A histidine on a loop marked one end of this binding site. Nearby in space lay a short strand from the start of the target's chain and a helix lined with glutamates. The target was a hemerythrin HHE cation binding domain-containing protein from Actinomycetes, possibly just one domain of it, and the binder was a 76-residue miniprotein. Every structure and every effect on binding here was computed, and none was measured.

Target sequence: MATTSDVVVASSPQDAEAVEAVEQHHAELAGRLGALTTALVGAAESAEGERFEQAHRSAVRFCTEELLPHAAAEERLLYPAARSREARLVDGMIAEHNSIKGLVDELSAAEQPVRAAAAIRALRALFEVHLLKENELLLPVLAQDPAVSLSTVLEGMHELLGGAEQTESTPSDHGHGHGSCGCGESDSGTPELDVRAVPHAIRHATVFGAFDAIGTGGSLVLVAPHDPLPLLRQLDERAAGRVDVEYLERGPQAWRLRLTRT

Starting binder: MRFYLVFRSRRSFRIFLEFLARERGLSRREARALLAAFDAGKSIPALLRILRRYGFRDAGVDIREYREFLRELRRQ

The two are predicted to dock like this:
């Protein structure tokens, strides 16, 4: 049963834009983690040592360079802004960040493929629920409070994270796969993202994030309810034309496309 | 007091367009065109810019009026 609000009420147009930006960024992070999870689990199943080591390195790098710094910026700037209104929620969110860090440590230290697969799968589940709570319970409180400038908080977070992201130096996008139908299991190790289960507002960002996890020559299978021409145009623009699109199924219930990074 | 709406779903955006149609003069043709563009994948910010060109400033509403509209809609 969904407890998701369809609408967030903001006290300024700048804070409305800030909510949208945060939710898009969260979708990008979740989509990227989802694709990395599928790749690592597939590599663990394959028993191909080099494939596992590459997927493991990619997953650990994302967690240490993007996911944990994002959590730290939230604790420095976002959560203090919310504490006076939602102290118990903030305490719980910080406790979840500690659990996420523990799972990242477990993932990073794992030498056995099955242990790494278990750790990243648990991490993905916890992170998705964590983001949902932040989007549904924390952001609306901040957005509707005229005493809080969410847009100013986000500018501070971008400056804090921009230094780290500038070091990484890639115009990459992030997102998530959610709701899983058993679709990710149809091809060993090829991520499948069914955006019919993804809320429309974050659908494009989810795909962008998942595609960012795909290395050159790698593929992502997109499942959509319609021919996703606007999404494909945006993806092509973001990838500077380095995307190959192959239609695997052309409706009417599902449009399946293989997206390959070239 | 004026607030600004962030829509997460087709349903919430359609309801807002219905509010504009009943309370602010958005035409059925305009509302239908916006929903079709939504279904074709245009982002909510892009659709709000189109609304502005139709003469409707951003998603700002009097929140008490909007909540009363939602209550009346649920009774139907």
């Amino acid at each position: 049963m969904a407890t998701t609000s369809d609408v967030v009420v903001a006290s300024s147009p700048q804070d409305a834009e800030a909510v949208e930006a945060v939710e898009q960024h969260h979708a990008e992070l979740a989509g990227r983690l989802g694709a990395l999870t599928t790749a690592l689990v597939g590599a663990a199943e394959s028993a191909e040592g080099e494939r596992f080591e590459q997927a493991h390195r990619s997953a650990v790098r994302f967690c240490t360079e993007e996911l944990l710094p994002h959590a730290a910026a939230e604790e420095r700037l976002l959560y203090p802004a919310a504490r006076s209104r939602e102290a118990r929620l903030v305490d719980g969110m910080i406790a979840e960040h500690n659990s996420i860090k523990g799972l990242v440590d477990e993932l990073s230290a794992a030498e056995q493929p099955v242990r790494a697969a278990a750790a990243i799968r648990a991490l993905r589940a916890l992170f998705e629920v964590h983001l949902l709570k932040e989007n549904e319970l924390l952001l609306p409180v901040l957005a509707q409070d005229p005493a809080v400038s969410l847009s100013t908080v986000l500018e501070g977070m971008h400056e804090l994270l921009g230094g780290a992201e500038q070091t990484e130096s890639t115009p990459s996008d992030h997102g998530h796969g959610h709701g899983s139908c058993g679709c990710g299991e149809s091809d060993s190790g090829t991520p499948e993202l069914d955006v019919r289960a993804v809320p429309h507002a974050i659908r494009h960002a989810t795909v962008f994030g998942a595609f960012d996890a795909i290395g050159t020559g790698g593929s992502l299978v997109l499942v959509a309810p319609h021919d996703p021409l606007p999404l494909l145009r945006q993806l092509d623009e973001r990838a500077a034309g380095r995307v190959d699109v192959e239609y695997l199924e052309r409706g009417p219930q599902a449009w399946r496309l293989r997206l390959t990074r070239t | 007091m004026r607030f600004y709406l962030v829509f997460r779903s087709r349903r919430s955006f359609r309801i807002f367009l219905e509010f504009l149609a009943r309370e602010r003069g958005l035409s059925r043709r305009e509302a239908r065109a916006l929903l079709a563009a939504f279904d074709a994948g245009k982002s909510i910010p892009a659709l709000l810019r189109i609304l502005r060109r139709y003469g409707f400033r951003d998603a700002g509403v009097d929140i008490r009026e909007y909540r009363e509209f939602l209550r009346e809609l649920r009774r139907q």

At the outset, the binder laid a strand alongside the target's, its Tyr4 and Val6 making backbone hydrogen bonds to target Ala10 and Val8. Just beyond, binder Arg8 formed salt bridges with target Glu23 and Glu136, while binder Phe38 rested against that histidine, His200. Each step edited the binder, starting from the best version so far, which I'll call the working design.

We begin with Tyr4Leu+Phe38Met+Ile63Val, which was predicted to weaken binding severely. No reliable pose emerged. Binder Tyr4 had covered target Ser11, Ser12 and Pro13, Phe38 had met target His200, and Ile63 had touched target Val9. Losing two flat rings and shortening a third side chain may have removed too much packing surface, but the effects could not be separated. The starting binder remained the working design.

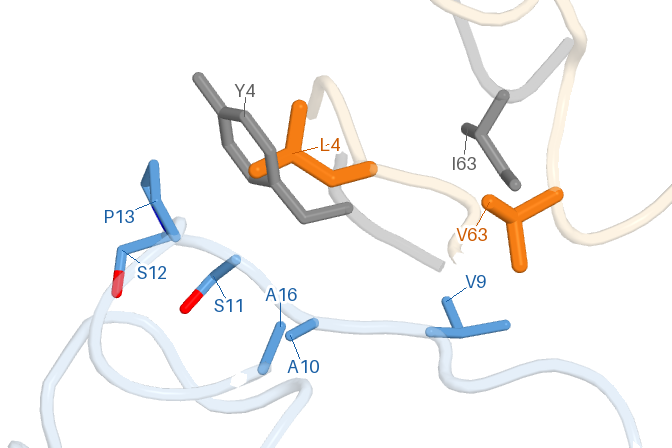
Tyr4Leu and Ile63Val near target Val9 to Pro13, with old side chains gray, new ones orange and target residues blue. Dashes in these pictures mark polar contacts in a single prediction; a bond that most other predictions lack is treated as absent in the text.

Next came Tyr4Phe+Val6Ile+Phe38Met, a large predicted loss, again without a dependable pose. The strand edits were modest: one removed a hydroxyl, and the other added a carbon where binder Val6 nestled among target Val8, Ala16 and Val19. Phe38Met was common to both steps, which made it a suspect without establishing it as the cause.

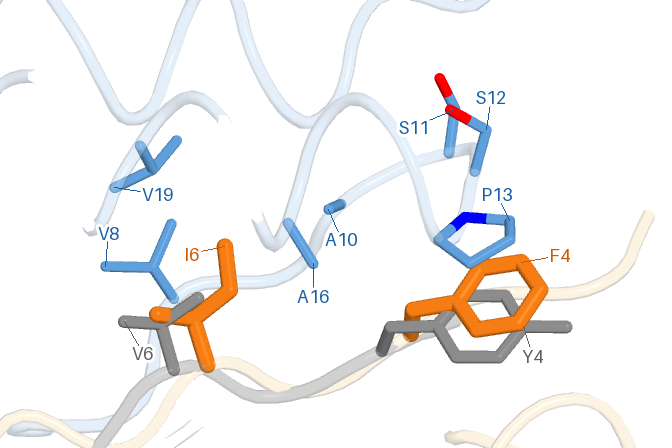
Tyr4Phe and Val6Ile beside target Val8, Pro13, Ala16 and Val19.

Arg8Tyr, on its own, was computed to be highly unfavorable. The complex could no longer be placed with confidence. Besides bridging the two glutamates, this loop arginine had hydrogen-bonded to the backbone of target Ser5, Asp6 and Asn135. Tyrosine has neither its positive charge nor its flexible reach, so the acidic patch presumably lost a partner that helped fix the whole pose.

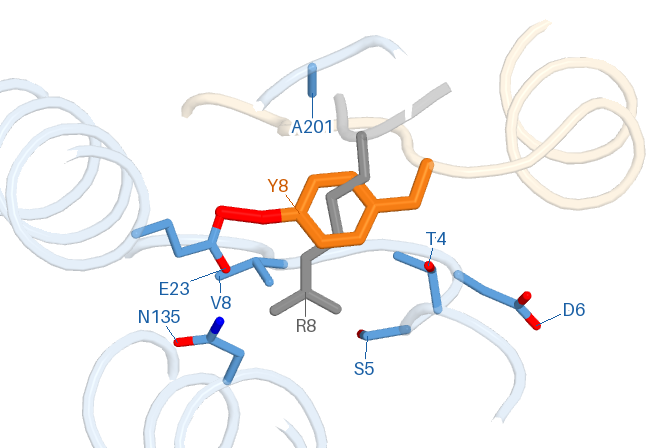
Arg8Tyr among target Ser5, Asp6, Glu23 and Asn135.

Ile44Leu was predicted to strengthen binding, and it entered the working design. In the binder's third helix, isoleucine had made no lasting contact. Leucine packed against target Ala16, with a backbone hydrogen bond to target Glu20. Elsewhere, binder Ala40 gained contacts with target Pro230 and Gln234, and binder Arg8 with target Val8. Since the side chains are isomers, the benefit may have come from a small resettling of the binder.

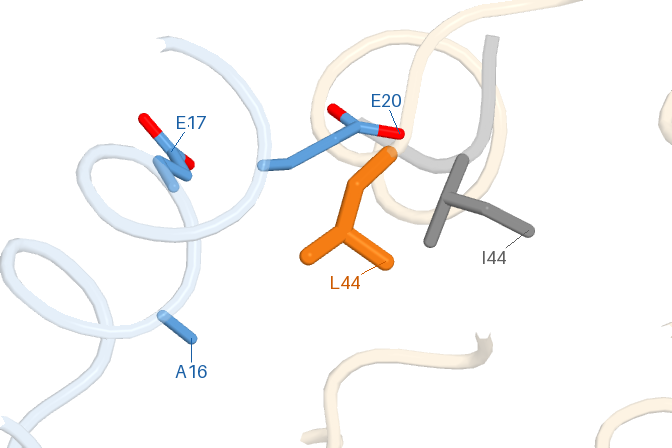
Ile44Leu facing target Ala16, Glu17 and Glu20, with the old binder laid onto the new pose.

With Tyr4Trp+Arg8Phe+Phe38Val, the result was a large predicted loss and no trustworthy pose. Tryptophan enlarged the ring by target Pro13, and valine removed the ring by target His200. Phenylalanine could not replace the arginine's salt bridges, which echoed Arg8Tyr, although any of the edits could have contributed.

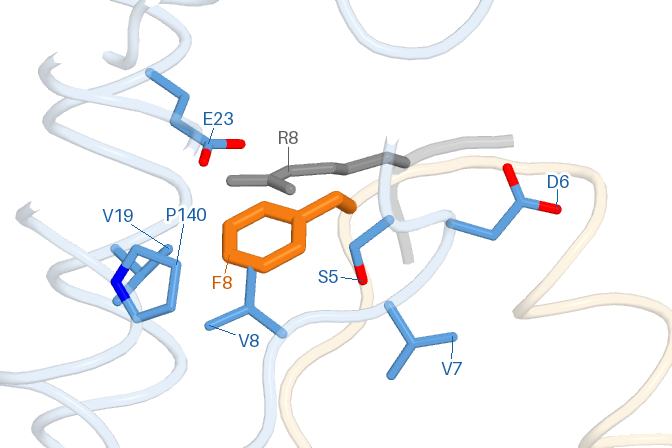
Arg8Phe near target Asp6, Val8 and Glu23, with the variant laid onto the earlier design's pose.

Arg8Trp+Ser12Ile+Pro45Arg was predicted to diminish binding sharply. This time there was a pose to inspect. Binder Trp8 hydrogen-bonded to target Glu23, but the salt bridges at that position were gone. Binder Ile12 packed on target Asp6 and Val7, without serine's hydrogen bond to the Asp6 backbone. Binder Arg45 did form a salt bridge to target Glu17, yet that and some added packing apparently could not repay the lost polar contacts.

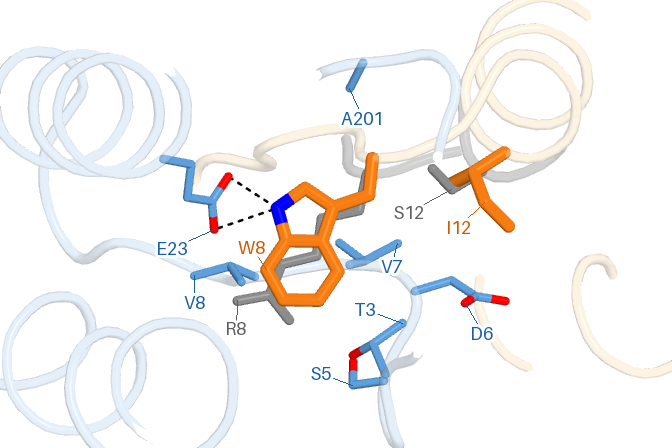
Arg8Trp and Ser12Ile around target Asp6, Val7, Val8 and Glu23.

Phe3Tyr+Asp39Glu+Pro45Arg brought a predicted gain, and all three edits were carried forward. Binder Tyr3 lay on target Val9 and Ser11, as phenylalanine had. Glu39, in the binder's second helix, made a backbone hydrogen bond with target His200, which aspartate had only grazed. Arg45 again paired with target Glu17, where proline had offered only packing. That charge match was a plausible contributor, though it was never tested alone.

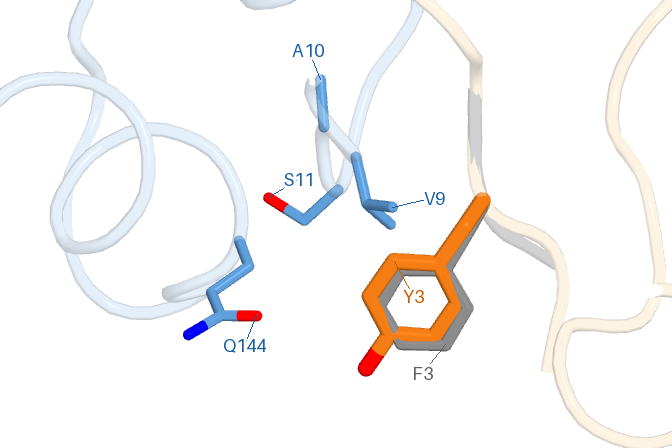
Phe3Tyr beside target Val9, Ala10, Ser11 and Gln144.

The step Phe7Tyr+Arg8Ser+Arg11Ile was computed to be strongly unfavorable. Either ring at binder position 7 only brushed the target. Binder Ser8 made backbone hydrogen bonds with target Asp6, His200 and Ala201, but had no salt bridges to the glutamates, and binder Ile11 gave up the salt bridge to target Asp6. A small polar residue thus seemed no better a substitute for Arg8 than a ring, with the caveat that two arginines left together.

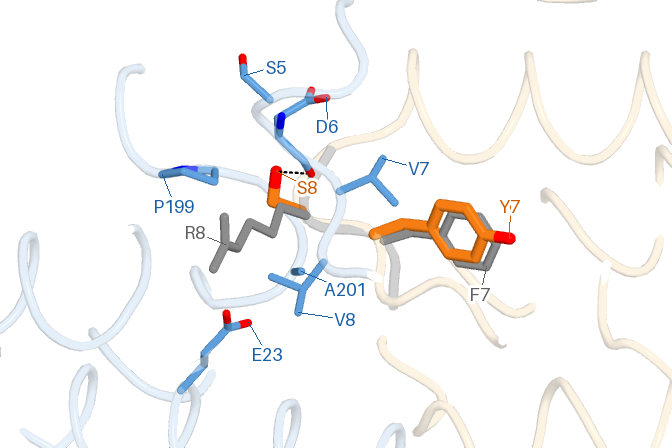
Arg8Ser and Phe7Tyr near target Asp6, Val7, Glu23 and Ala201.

Phe38Trp+Leu44Phe+Ile63Thr was predicted to weaken binding. Binder Trp38 still leaned on target His200 but lost the backbone hydrogen bond, and the more polar Thr63 let go of target Val9. Binder Phe44 spread over target Pro13, Ala16 and Glu17, while binder Val6 lost its packing on target Val8. The bigger rings may have nudged the paired strands out of their best fit.

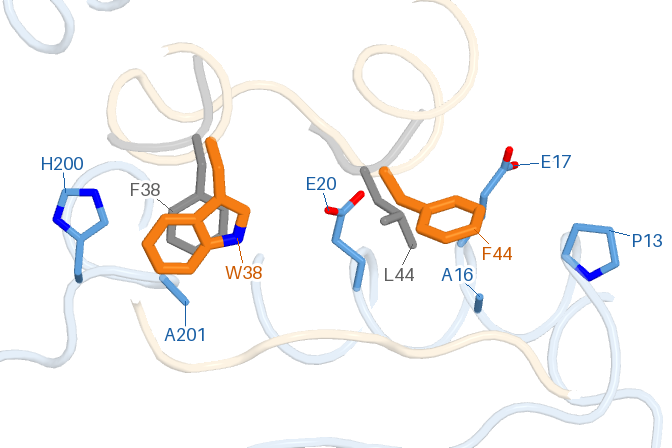
Leu44Phe and Phe38Trp with target Pro13, Ala16, Glu17, Glu20 and His200.

Tyr3His left predicted binding about the same. The smaller ring kept its contact with target Val9 and dropped the one with target Ser11, suggesting that the latter mattered little. The working design kept its tyrosine.

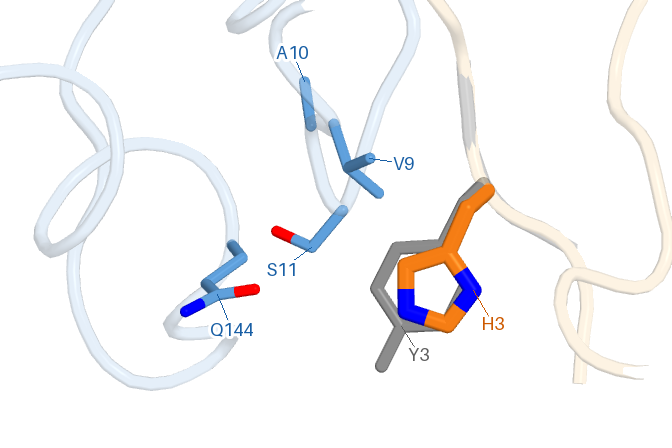
Tyr3His next to target Val9, Ala10 and Ser11.

Then Leu44Ile, which undid an earlier edit, was computed to be essentially neutral. Isoleucine now packed on target Ala16, Glu17 and Glu20 and kept the backbone hydrogen bond, while binder Arg11 lost its salt bridge to target Asp6. Leucine's earlier advantage therefore seemed to depend on its surroundings, perhaps because the intervening edits now held this helix in place. Leucine stayed.

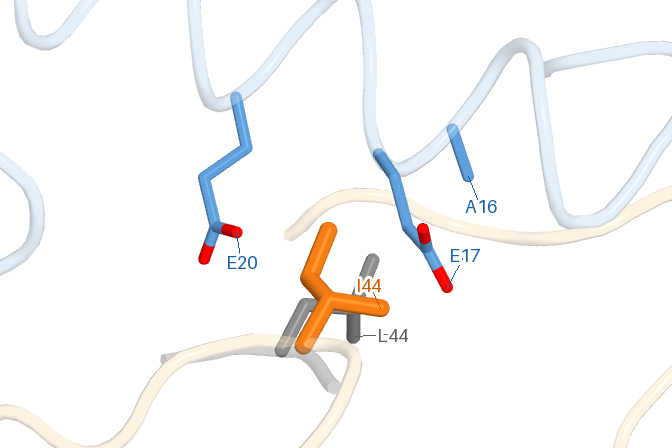
Leu44Ile against target Ala16, Glu17 and Glu20.

For Phe7Met+Leu44Ser+Arg45Ala, the predicted loss was large. Binder Met7 was as peripheral as phenylalanine had been. Binder Ser44 hydrogen-bonded to target Glu20 but no longer covered target Ala16, and Ala45 lost hold of target Glu17 altogether. Stripping both nonpolar packing and charge pairing from the binder's third helix was the likeliest explanation.

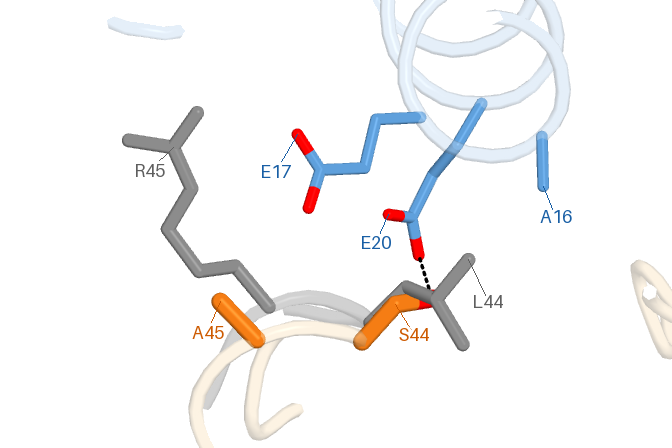
Leu44Ser and Arg45Ala opposite target Ala16, Glu17 and Glu20.

Ser9Thr+Phe38Tyr+Leu48Trp was predicted to boost binding, and the trio joined the working design. Binder Thr9 traded a hydrogen bond to target Asp6 for packing, and Tyr38 preserved phenylalanine's contacts with target His200. The most visible change was farther along the third helix, where Leu48 had made no steady contact and Trp48 reached across target Pro13, Ala16 and Glu17. A broad ring suits such a surface, although its share of the gain was not isolated. Binder Arg11 lost its salt bridge to target Asp6 here too, which suggested that it was dispensable.

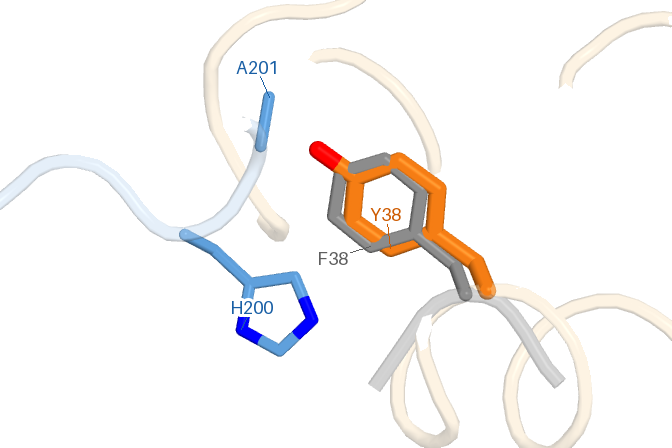
Phe38Tyr beside target His200 and Ala201.

The single edit Tyr38Thr was predicted to weaken binding greatly. Threonine made no stable contact with target His200, and neighboring binder Glu39 lost its hydrogen bond there as well. Even the binder's strand suffered, with Leu5 and Val6 losing their packing on target Val9 and Val8. I read this as a sign that the ring helped position the whole binder, which also fitted the earlier losses in variants carrying methionine or valine here.

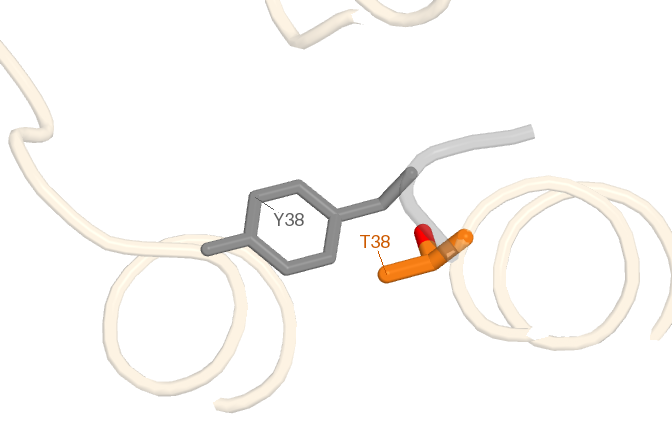
Tyr38Thr, with the old binder laid onto the new pose.

Tyr4Arg+Glu39Thr+Leu44Trp gave a predicted loss. Binder Arg4 kept the strand hydrogen bond to target Ala10 and the packing on target Ser12 and Pro13, and Thr39 kept the backbone bond to target His200. Binder Trp44, however, occupied target Pro13 and Ala16, and binder Trp48 lost both. The tryptophans appeared to compete for one patch. As in the variant with Phe44, binder Val6 also came away from target Val8.

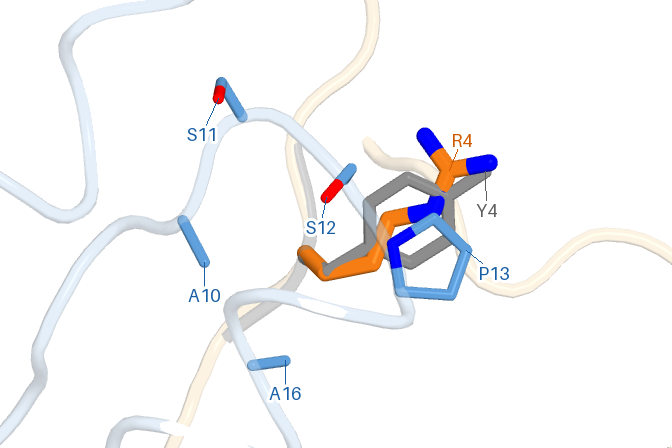
Tyr4Arg near target Ala10, Ser12 and Pro13.

Arg32Glu+Ser43Thr+Arg64Ala made no appreciable difference to predicted binding, and was not adopted. Binder positions 32 and 64 had no steady target contact before or after, and position 43 only skimmed target Glu20. Even a charge reversal was tolerated, presumably because it lay away from the interface.

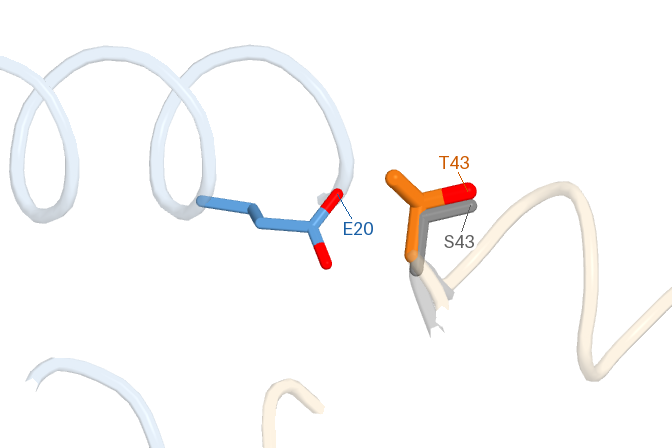
Ser43Thr near target Glu20.

The best design overall therefore carried Phe3Tyr+Ser9Thr+Phe38Tyr+Asp39Glu+Ile44Leu+Pro45Arg+Leu48Trp. It was predicted to bind far more strongly than the starting binder, with a confidently modelled interface.

Final binder: MRYYLVFRTRRSFRIFLEFLARERGLSRREARALLAAYEAGKSLRALWRILRRYGFRDAGVDIREYREFLRELRRQ

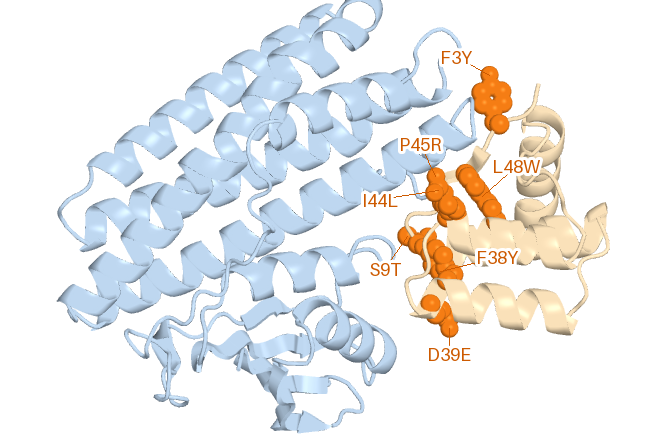
The whole final complex, with the target pale blue, the binder pale orange and side chains that differ from the start as orange spheres.

So what does this target want? The predictions favored a binder strand paired with target Val8 to Ala10, with Tyr4 over target Pro13 and a compact Val6 against target Ala16 and Val19, supported by nonpolar Ile63 on target Val9. Those positions were only ever edited in combination. The firmest evidence was for an arginine at binder position 8, facing target Glu23 and Glu136, and a phenylalanine or tyrosine at position 38, against target His200. Along the target's helix, the models favored leucine or isoleucine at binder position 44, a positive side chain at 45 for target Glu17, and tryptophan at 48 over target Pro13 and Ala16. Binder positions 3, 32, 43 and 64 tolerated the changes tried. The predictions argued against replacing Arg8, losing the ring at 38, crowding position 44 with an aromatic side chain, or shrinking 44 and 45 together.